A binder for the WD40 domain of an anaphase-promoting complex subunit 4-like protein from leotiomyceta faced a mixed surface. Strands rich in isoleucine and leucine lay among acidic, basic and amide side chains, so covering the hydrocarbon also meant accommodating its polar neighbors. All structures and binding outcomes described here were predicted by computer, and none was measured.

The target sequence: MELLRIRRYVGHEEIINAIDISKRGEELLISASDDGTIGIWDPRTKNAVDHIETDFPITAVAVSEAGNEIYSGGIDNDIKVWDLRKKAVVYSMLGHNDTVTGLRVSPDSQSLLSYSHDSTAKTWDIRPFAPTERHIRTFDGAQMGIEKNLIRASWDKAGKKIAVGAGDGTVVIWSNDNGKLLYKLPGHKGTVNCAEFTPNDEPIILSASSDRRMLLGELR

The starting 65-residue minibinder: MKYSLLVNEPLFLSLLVLAILNGWSLKATKIKSEDGKKIFYKVELDITPKKGKTFIIEIYENKKQ

This is the structural model for those sequences.
């Protein structure tokens, strides 16, 4: 009953799984939902102003720096790249073996970070004229928990580190440059759903977990 | 820029973390489905820069009938 009312209020038939906000132009918000649509939101209205229909529930979304391309991931394991104006797939990036739960464009806008229920994070080349093989690196060590939450992934401001929360209550941080594990931060008593670096150059990370706690950490 | 969204709990937690780190204002109401099995949040998010001003985070819970 309540789920039917949700469709009428938001422009999605299901609740929203993921968002990203365009950095350029009108600062559009992009949303992803189990209803298989990608929503496009204008800050001057409270409702979605447009949408892209896909074939599968969407669990992760990101928008390019220019605001002209959308990256989507969902239960079909693939990352699809959409032309926002044409509402069509331009190309796909294959390699994950389970649902993609997090997508994040790098600070230099040349790479995409993904995390999946296959317990891997991956980086991908998203430059316009990149070679046909876009996969850059796979990062292991952030094991998915049994509840299979929609885990987010993040970059530090410099694009030199990536962070993913793990099912064992740790925040796992790697070097993007060489793939080495840099930190495995303990403290949470449940799956870490997201971990975000500060937006400045300070070596600080904030994490939130299914344990109902948030932890502020300094990387030394 | 202000947005009104109906989101799942993992996304709400991500938005909360981002709001704290970036100084965004966030108002959220926790909602349980009638069968009590699903939790989601009605989130009002304001990402307008608050230079020299406070940002506000409010979290509420609706009671079931």
């Amino acid at each position: 009953m309540e789920l039917l009312r949700i469709r009428r209020y938001v422009g999605h038939e299901e609740i929203i799984n993921a968002i990203d906000i365009s950095k350029r132009g009108e600062e559009l918000l992009i949303s992803a939902s189990d209803d298989g649509t990608i929503g496009i939101w204008d800050p001057r209205t409270k409702n979605a102003v447009d949408h892209i229909e896909t074939d599968f529930p969407i669990t992760a979304v990101a928008v390019s720096e220019a605001g002209n391309e959308i990256y989507s991931g969902g239960i079909d394991n693939d990352i699809k790249v959409w032309d926002l104006r044409k509402k069509a797939v331009v190309y796909s990036m294959l390699g994950h073996n389970d649902t993609v739960t997090g997508l994040r464009v790098s600070p230099d806008s040349q790479s995409l970070l993904s995390y999946s229920h296959d317990s891997t994070a991956k980086t991908w080349d998203i430059r316009p004229f990149a070679p046909t093989e876009r996969h850059i690196r796979t990062f292991d060590g952030a094991q998915m928990g049994i509840e299979k939450n929609l885990i987010r992934a993040s970059w530090d401001k410099a694009g030199k580190k990536i962070a993913v929360g793990a099912g064992d209550g740790t925040v796992v941080i790697w070097s993007n440059d060489n793939g080495k594990l840099l930190y495995k931060l303990p403290g949470h008593k449940g799956t870490v759903n997201c971990a975000e670096f500060t937006p400045n150059d300070e070596p600080i990370i904030l994490s939130a977990s299914s344990d109902r706690r948030m932890l502020l950490g300094e990387l030394r | 820029m202000k947005y009104s969204l109906l989101v799942n709990e993992p996304l709400f937690l991500s938005l909360l973390v981002l709001a704290i780190l970036n100084g965004w204002s966030l108002k959220a109401t926790k909602i349980k489905s009638e069968d009590g099995k699903k939790i989601f949040y009605k989130v009002e998010l304001d990402i307008t820069p608050k230079k020299g001003k406070t940002f506000i985070i409010e979290i509420y819970e609706n009671k079931k009938q």

The binder laid its first strand alongside target Ile16 and its first helix across a surface running from target Ile19 to Met214. Each step made several swaps in the incumbent, the best design up to that point. Swapped residues always belonged to the binder, and the partners they touched to the target.

The first step combined p.Leu15Phe, p.Leu18Arg and p.Ile20Val in the helix. Leu15 had rested on target Ile19, Leu18 on Glu196, and Ile20 on Leu206 and Met214. The computed result was far weaker binding. No reliable pose emerged, so the cause was unclear, although the possibility of pairing arginine with Glu196 evidently did not rescue the set.

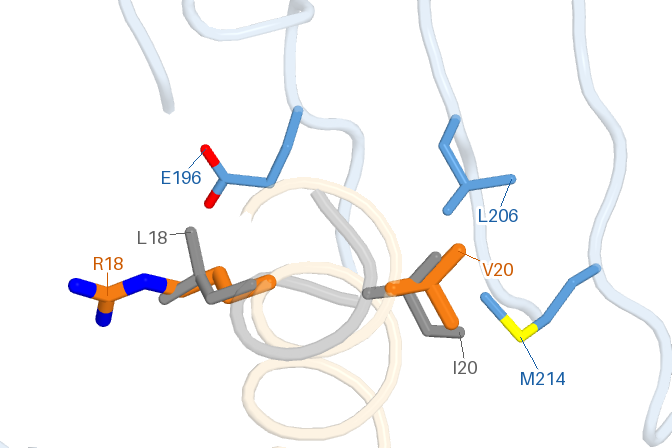
Swaps p.Ile20Val and p.Leu18Arg near target Glu196, Leu206 and Met214, with old side chains gray, new ones orange and target residues blue. Dashes in these pictures mark polar contacts in a single prediction; the discussion ignores those that don't recur across predictions.

The second step made p.Leu15Ile, p.Leu21Glu and p.Glu34Lys. Leu15 had touched target Ile19 and Leu21 had covered Glu196, Thr198 and Leu206, while loop residue Glu34 had no steady partner. Were these adopted, the model predicted, the target would be held far more weakly. The pose was uncertain, but a carboxylate beside Glu196 was a plausible liability.

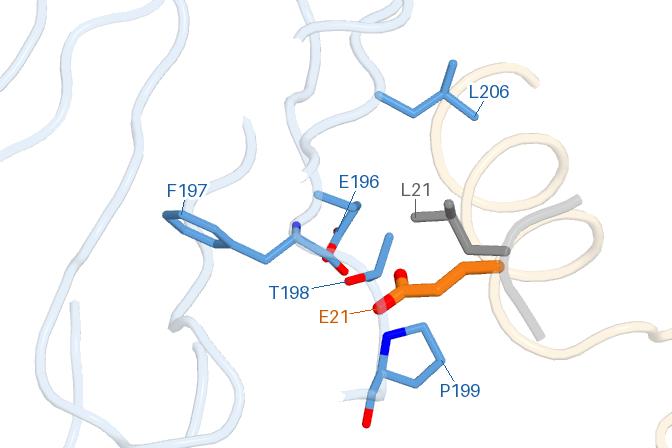
Swap p.Leu21Glu, overlaid on the incumbent's pose, with target Glu196, Thr198 and Leu206.

Next came p.Asn8Leu, p.Val17Tyr and p.Ile47Ala. Asn8 had hydrogen-bonded to target Ile16 and Asn17, Val17 had nestled among Cys194, Glu196, Leu206 and Met214, and Ile47 had touched Ile21. Introducing them sharply decreased predicted affinity and left no credible arrangement. Tyrosine may have been too large for valine's niche.

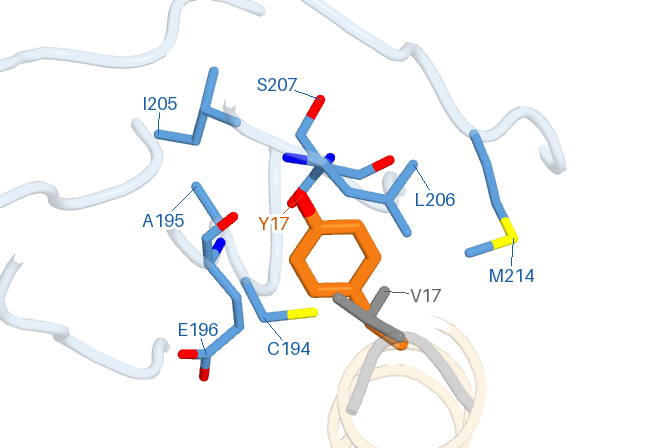
Swap p.Val17Tyr, overlaid on the incumbent's pose, with target Cys194, Glu196, Leu206 and Met214.

The fourth step paired p.Val17Met with p.Leu21Phe, at helix positions that shared target Glu196 and Leu206. As modeled, the pair appeared to impair binding severely, and the binder could not be placed with confidence. Both replacements were nonpolar, suggesting that size and shape mattered here as well as hydrophobicity.

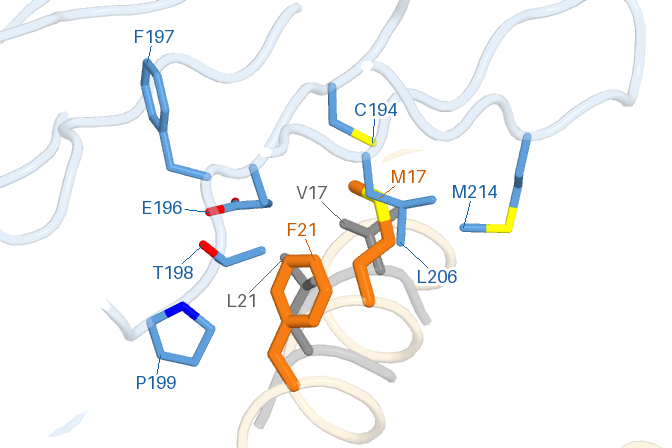
Swaps p.Val17Met and p.Leu21Phe with target Cys194, Glu196, Leu206 and Met214.

In the fifth step, p.Leu15Phe accompanied p.Leu18Ile and p.Phe40His. The leucines had met target Ile19 and Glu196, respectively, and Phe40, on the third strand, had covered Ile6 and Ile15. Predicted engagement of the target waned steeply, without a dependable pose. Every set altering Leu15 had fared badly, though none tested it alone.

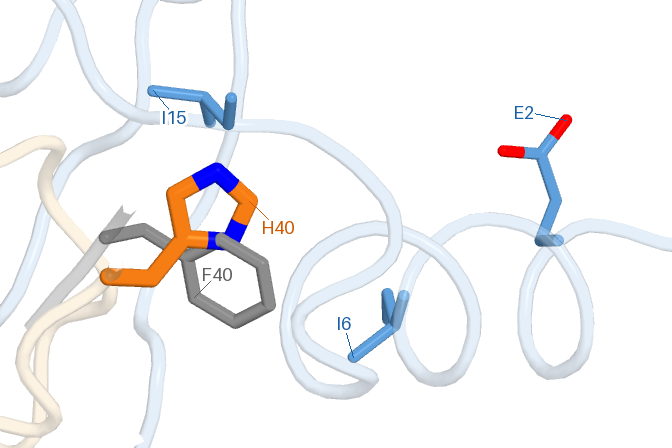
Swap p.Phe40His with target Glu2, Ile6 and Ile15.

The sixth step joined p.Ser14Asp, where serine had touched target Cys194, to p.Leu21His, where leucine had spanned Glu196, Thr198 and Leu206. The computation gave much weaker binding and no trustworthy geometry. Acidic, aromatic and polar replacements for Leu21 had all accompanied large losses, consistent with a preference for leucine, although the partner swaps could have been responsible.

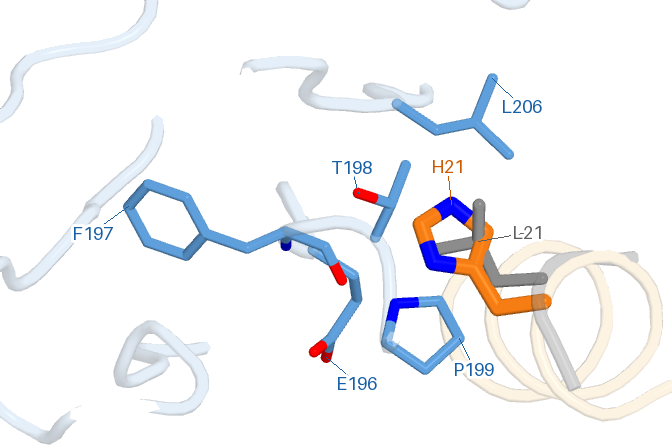
Swap p.Leu21His with target Glu196, Thr198 and Leu206.

The seventh step made p.Met1Gly and p.Asn8Ser in loops flanking the first strand. Met1 had lain against target Glu27 and Pro43, and Asn8 had bonded to Asn17 and the Ile16 backbone. With these adopted, the target was expected to be held more tightly, and the variant became the incumbent. The Gly1 backbone hydrogen-bonded to Glu27, while Ser8 kept only the Ile16 bond. Binder Tyr3 traded its bond to the Glu27 backbone for one to the side chain, and binder Pro10 reached Leu150. Smaller residues perhaps let the strand settle better.

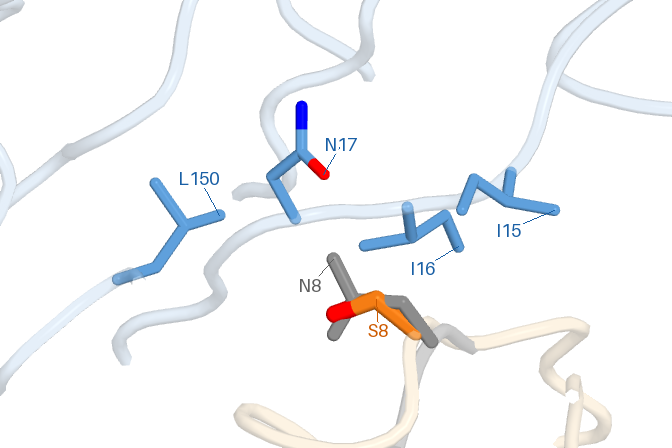
Swap p.Asn8Ser with target Ile15, Ile16, Asn17 and Leu150.

The eighth step brought p.Gly1Met, p.Leu6Lys and p.Leu45Phe. Gly1 had bonded to target Glu27, Leu6 had touched Ile15 and paired with the Ile16 backbone, and Leu45 had grazed Ile19. Introducing these decreased predicted affinity. Met1 moved onto Pro43, Lys6 kept only the backbone pairing, and Phe45 made glancing contacts. Binder Tyr3 reverted to the Glu27 backbone, so undoing the new terminal arrangement was a likely cost.

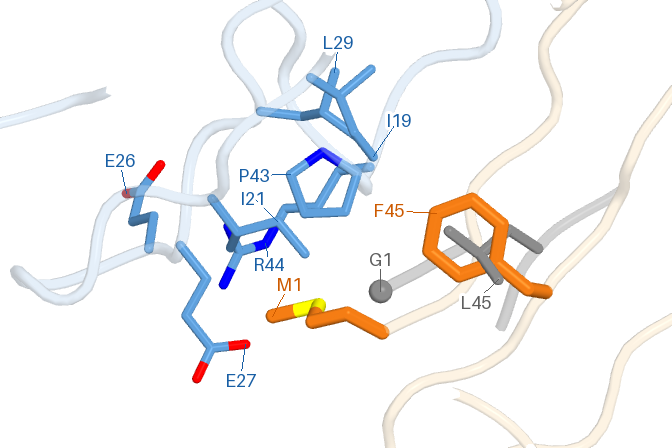
Swaps p.Gly1Met and p.Leu45Phe with target Ile19, Ile21, Glu27, Leu29 and Pro43.

Then p.Gly1Ala was tried with p.Leu5Phe. Glycine had bonded to target Glu27, and Leu5 had packed against Ile16 and Trp41. In the model, the pair appeared to impair binding. Phe5 added Leu29 to its partners, but Ala1, like methionine, touched Pro43 and lacked the Glu27 bond. Even a methyl group may have disturbed the terminus, though the phenyl ring could also have been at fault.

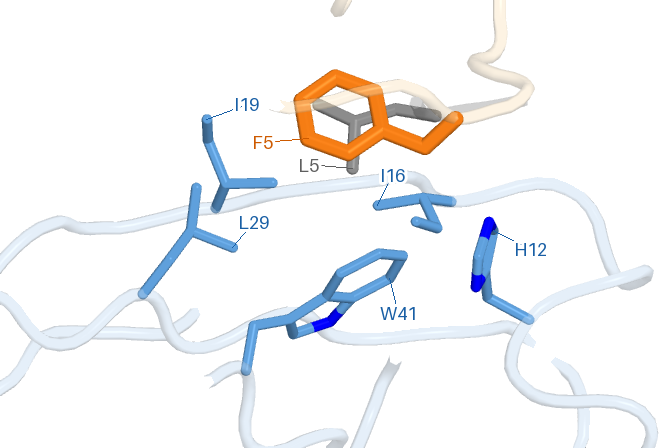
Swap p.Leu5Phe with target Ile16, Leu29 and Trp41.

The tenth step combined p.Leu6Lys with p.Glu9Asp and p.Pro10Asp at the start of the helix. Leu6 had met target Ile15 and Ile16, Glu9 had no steady partner, and Pro10 had touched Leu150. Predicted engagement intensified, making this the incumbent. Lys6 preserved leucine's contacts, and Asp9 formed a salt bridge with Arg212. Asp10 packed against Asn149 and Leu150 and hydrogen-bonded to Asn193 and the Leu150 backbone, while binder Ser14 gained a bond to Arg152. Short carboxylates probably suited this basic, polar patch, although no swap was isolated.

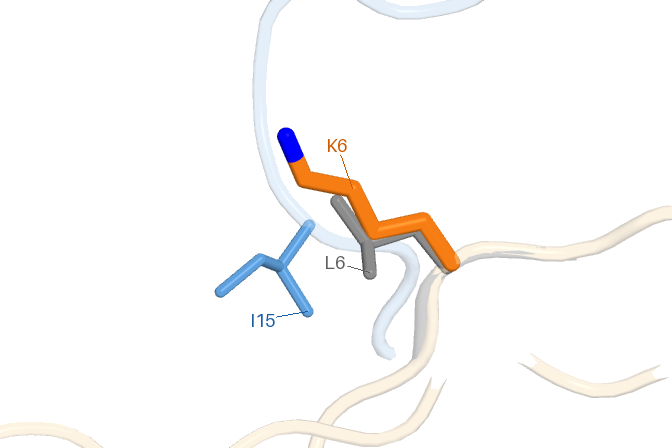
Swap p.Leu6Lys with target Ile15.

The eleventh step made p.Leu13Ile, where the helix touched target Asn193, and p.Gln65Asn, at the unengaged tail. Computed binding was essentially unaltered, and the incumbent stayed. Ile13 additionally reached Ala208 and Ser209, apparently with little benefit, and Asn65 remained free.

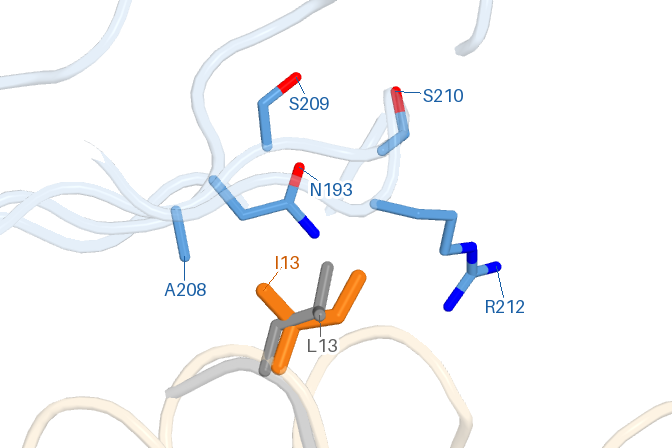
Swap p.Leu13Ile with target Asn193, Ala208 and Ser209.

The twelfth step paired p.Ser4Lys with p.Trp24Tyr. Ser4 had brushed target Trp41 and Lys46, and Trp24 had rested on Ile21. Were both adopted, the target would be held about equally tightly, by prediction. Lys4 remained peripheral and Tyr24 merely skimmed Lys23, suggesting that the tryptophan contact contributed little.

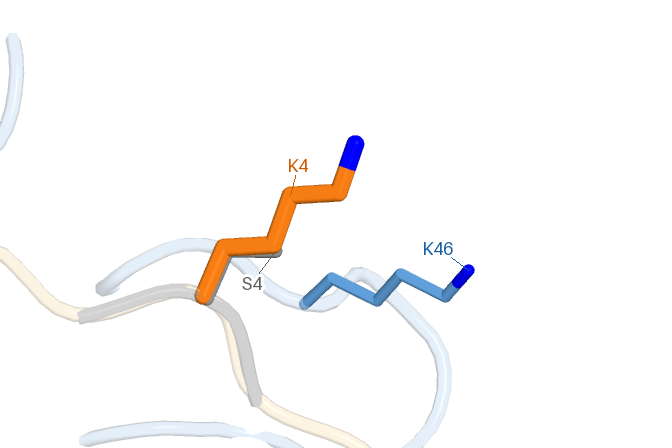
Swap p.Ser4Lys with target Lys46.

The thirteenth step pooled p.Ser4Lys, p.Leu13Ile and p.Trp24Tyr, whose original residues lay near target Trp41 and Lys46, Asn193, and Ile21, respectively. Introducing them left predicted affinity about the same. Ile13 again reached further, while binder Ser14 lost Arg152 and binder Leu15 lost Ile19. Those contacts were either modest in value or compensated.

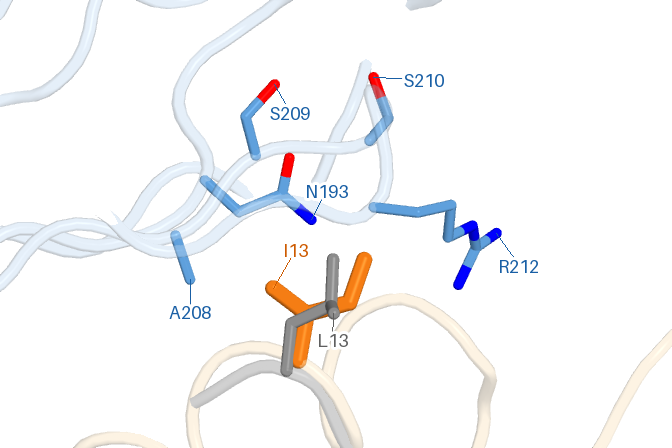
Swap p.Leu13Ile with target Asn193, Ala208, Ser209 and Arg212.

Next, p.Leu13Ile, beside target Asn193, was joined by p.Lys50Leu and p.Ile59Val, at positions without steady partners. This modeled set appeared to leave binding largely unaffected. Ile13 made the same added contacts and the other two stayed unengaged, so leucine and isoleucine seemed interchangeable at position 13.

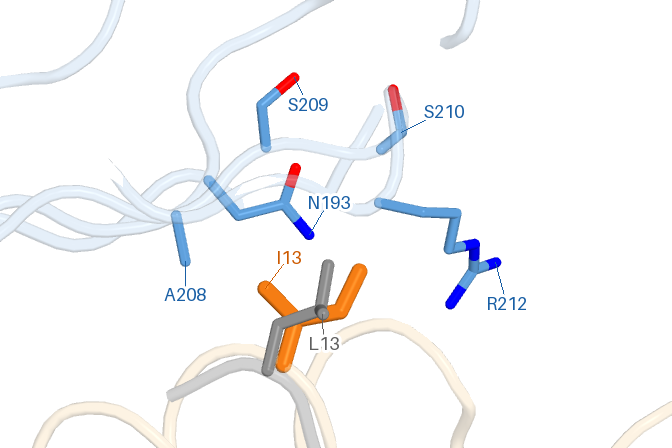
Swap p.Leu13Ile with target Asn193, Ala208, Ser209 and Ser210.

The fifteenth step made p.Leu13Glu and p.Asn22Arg. Leu13 had touched target Asn193, and Asn22 had grazed Pro199. Predicted engagement waned. Glu13 hydrogen-bonded to Asn193 and touched Ala208, but binder Asp10 lost Asn193 and Asn149, and binder Ser14 lost Arg152. Arg22 approached target Arg104. Competition between the carboxylates, repulsion between the arginines, or both could have explained the decline.

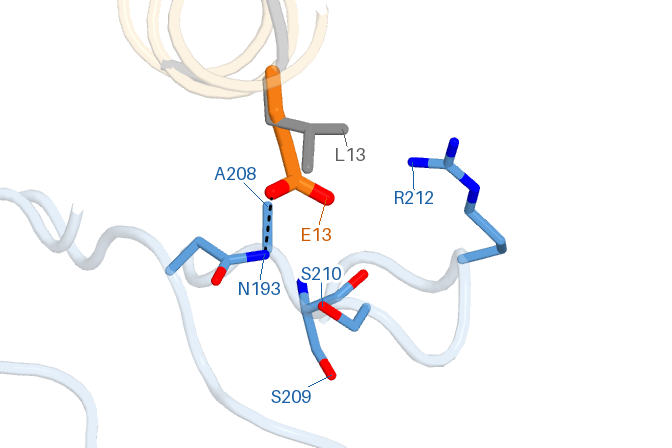
Swap p.Leu13Glu with target Asn193, Ala208 and Arg212.

The sixteenth step comprised p.Lys6Gln, p.Asp10Ala and p.Phe40Tyr. Lys6 and Phe40 had shared target Ile15, Lys6 had paired with Ile16, and Asp10 had engaged Asn149, Leu150 and Asn193. The computed outcome was roughly unaltered binding. Gln6 retained the backbone pairing, Tyr40 retained Ile15, and Ala10 merely touched Leu150. Asp10's hydrogen bonds thus seemed dispensable, pointing indirectly to Asp9 or the removal of proline as the source of the tenth step's gain.

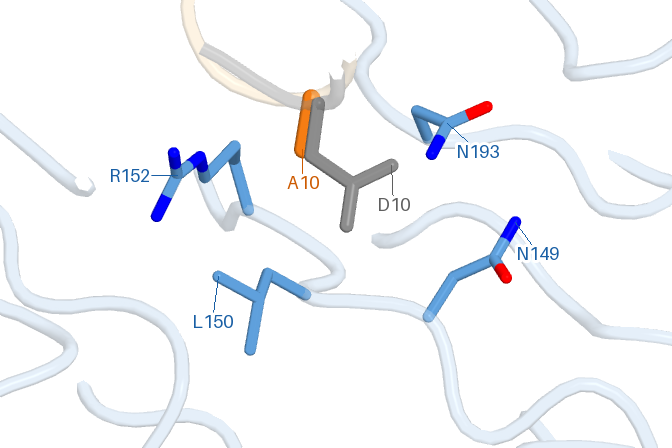
Swap p.Asp10Ala with target Asn149, Leu150, Arg152 and Asn193.

Then came p.Lys2Tyr, p.Leu5Met and p.Phe40Trp. Lys2 had skimmed target Pro43, Leu5 had met Ile16 and Trp41, and Phe40 had covered Ile15. With these adopted, the target was expected to be held about as tightly, so the incumbent stood. Tyr2 lay against Lys46, while Met5 and Trp40 kept their predecessors' partners, probably because each conserved the nonpolar character of its position.

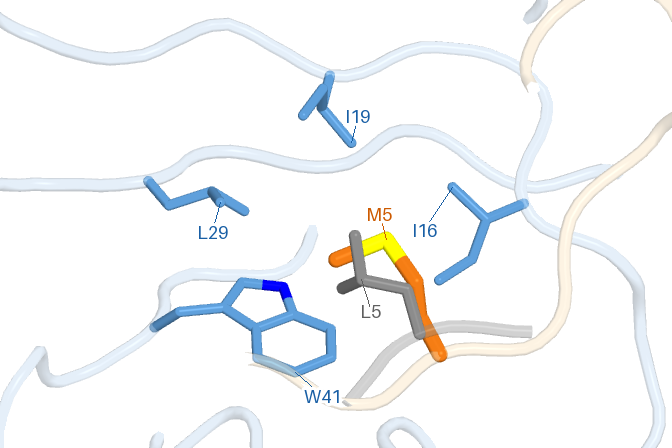
Swap p.Leu5Met with target Ile16, Ile19, Leu29 and Trp41.

The eighteenth step made p.Tyr3Ile, p.Asp10Thr and p.Leu11Phe. Tyr3 had bonded to target Glu27 and packed against Leu29, Trp41 and Pro43. Asp10 had engaged Asn149, Leu150 and Asn193, and Leu11 had covered Ile16 through Ile19. Introducing the set greatly decreased predicted affinity. Ile3 lost Glu27, as did binder Gly1, Thr10 made only faint contact, and Phe11 exchanged Ile16 for Arg152. Since alanine had been tolerated at position 10, the missing tyrosine hydroxyl and the bulkier residue 11 were the likelier causes, though threonine's poor fit to helices could have contributed.

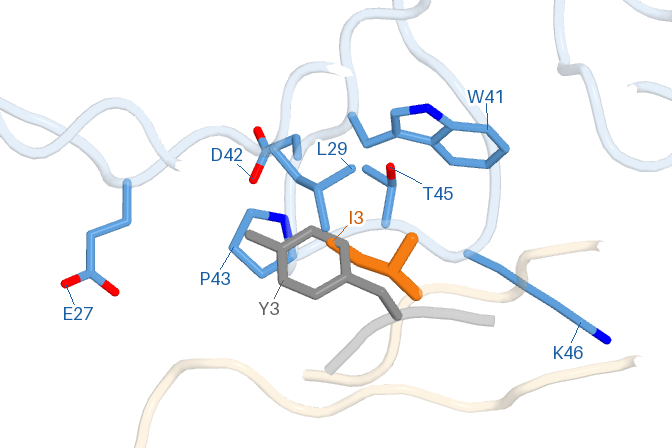
Swap p.Tyr3Ile with target Glu27, Leu29, Trp41 and Pro43.

The best design overall was the incumbent from the tenth step, carrying p.Met1Gly, p.Leu6Lys, p.Asn8Ser, p.Glu9Asp and p.Pro10Asp. Its interface was modeled confidently, and it was predicted to bind far better than the start.

Its sequence: GKYSLKVSDDLFLSLLVLAILNGWSLKATKIKSEDGKKIFYKVELDITPKKGKTFIIEIYENKKQ

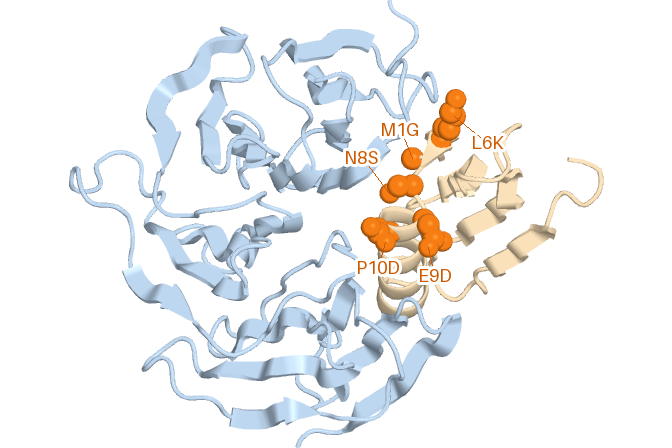
The whole final complex, with the target pale blue, the binder pale orange and side chains differing from the start as orange spheres.

The predictions favored a binder that held target Glu27 with Gly1 and Tyr3, paired its backbone with Ile16 through residue 6 and Ser8, and offered Asp9 to Arg212. They favored keeping aliphatic side chains on the helix: Leu11 and Leu15 toward target Ile19, and Val17, Leu18, Ile20 and Leu21 over Glu196, Leu206 and Met214. The binder tolerated leucine or methionine at position 5, aspartate or alanine at 10, leucine or isoleucine at 13, and phenylalanine, tyrosine or tryptophan at 40. Because swaps always came in groups, the cautions remained inferences: the predictions disfavored a side chain at position 1, loss of Tyr3, added bulk or charge on the helix's packing face, and like charges placed near target Glu196 or Arg104.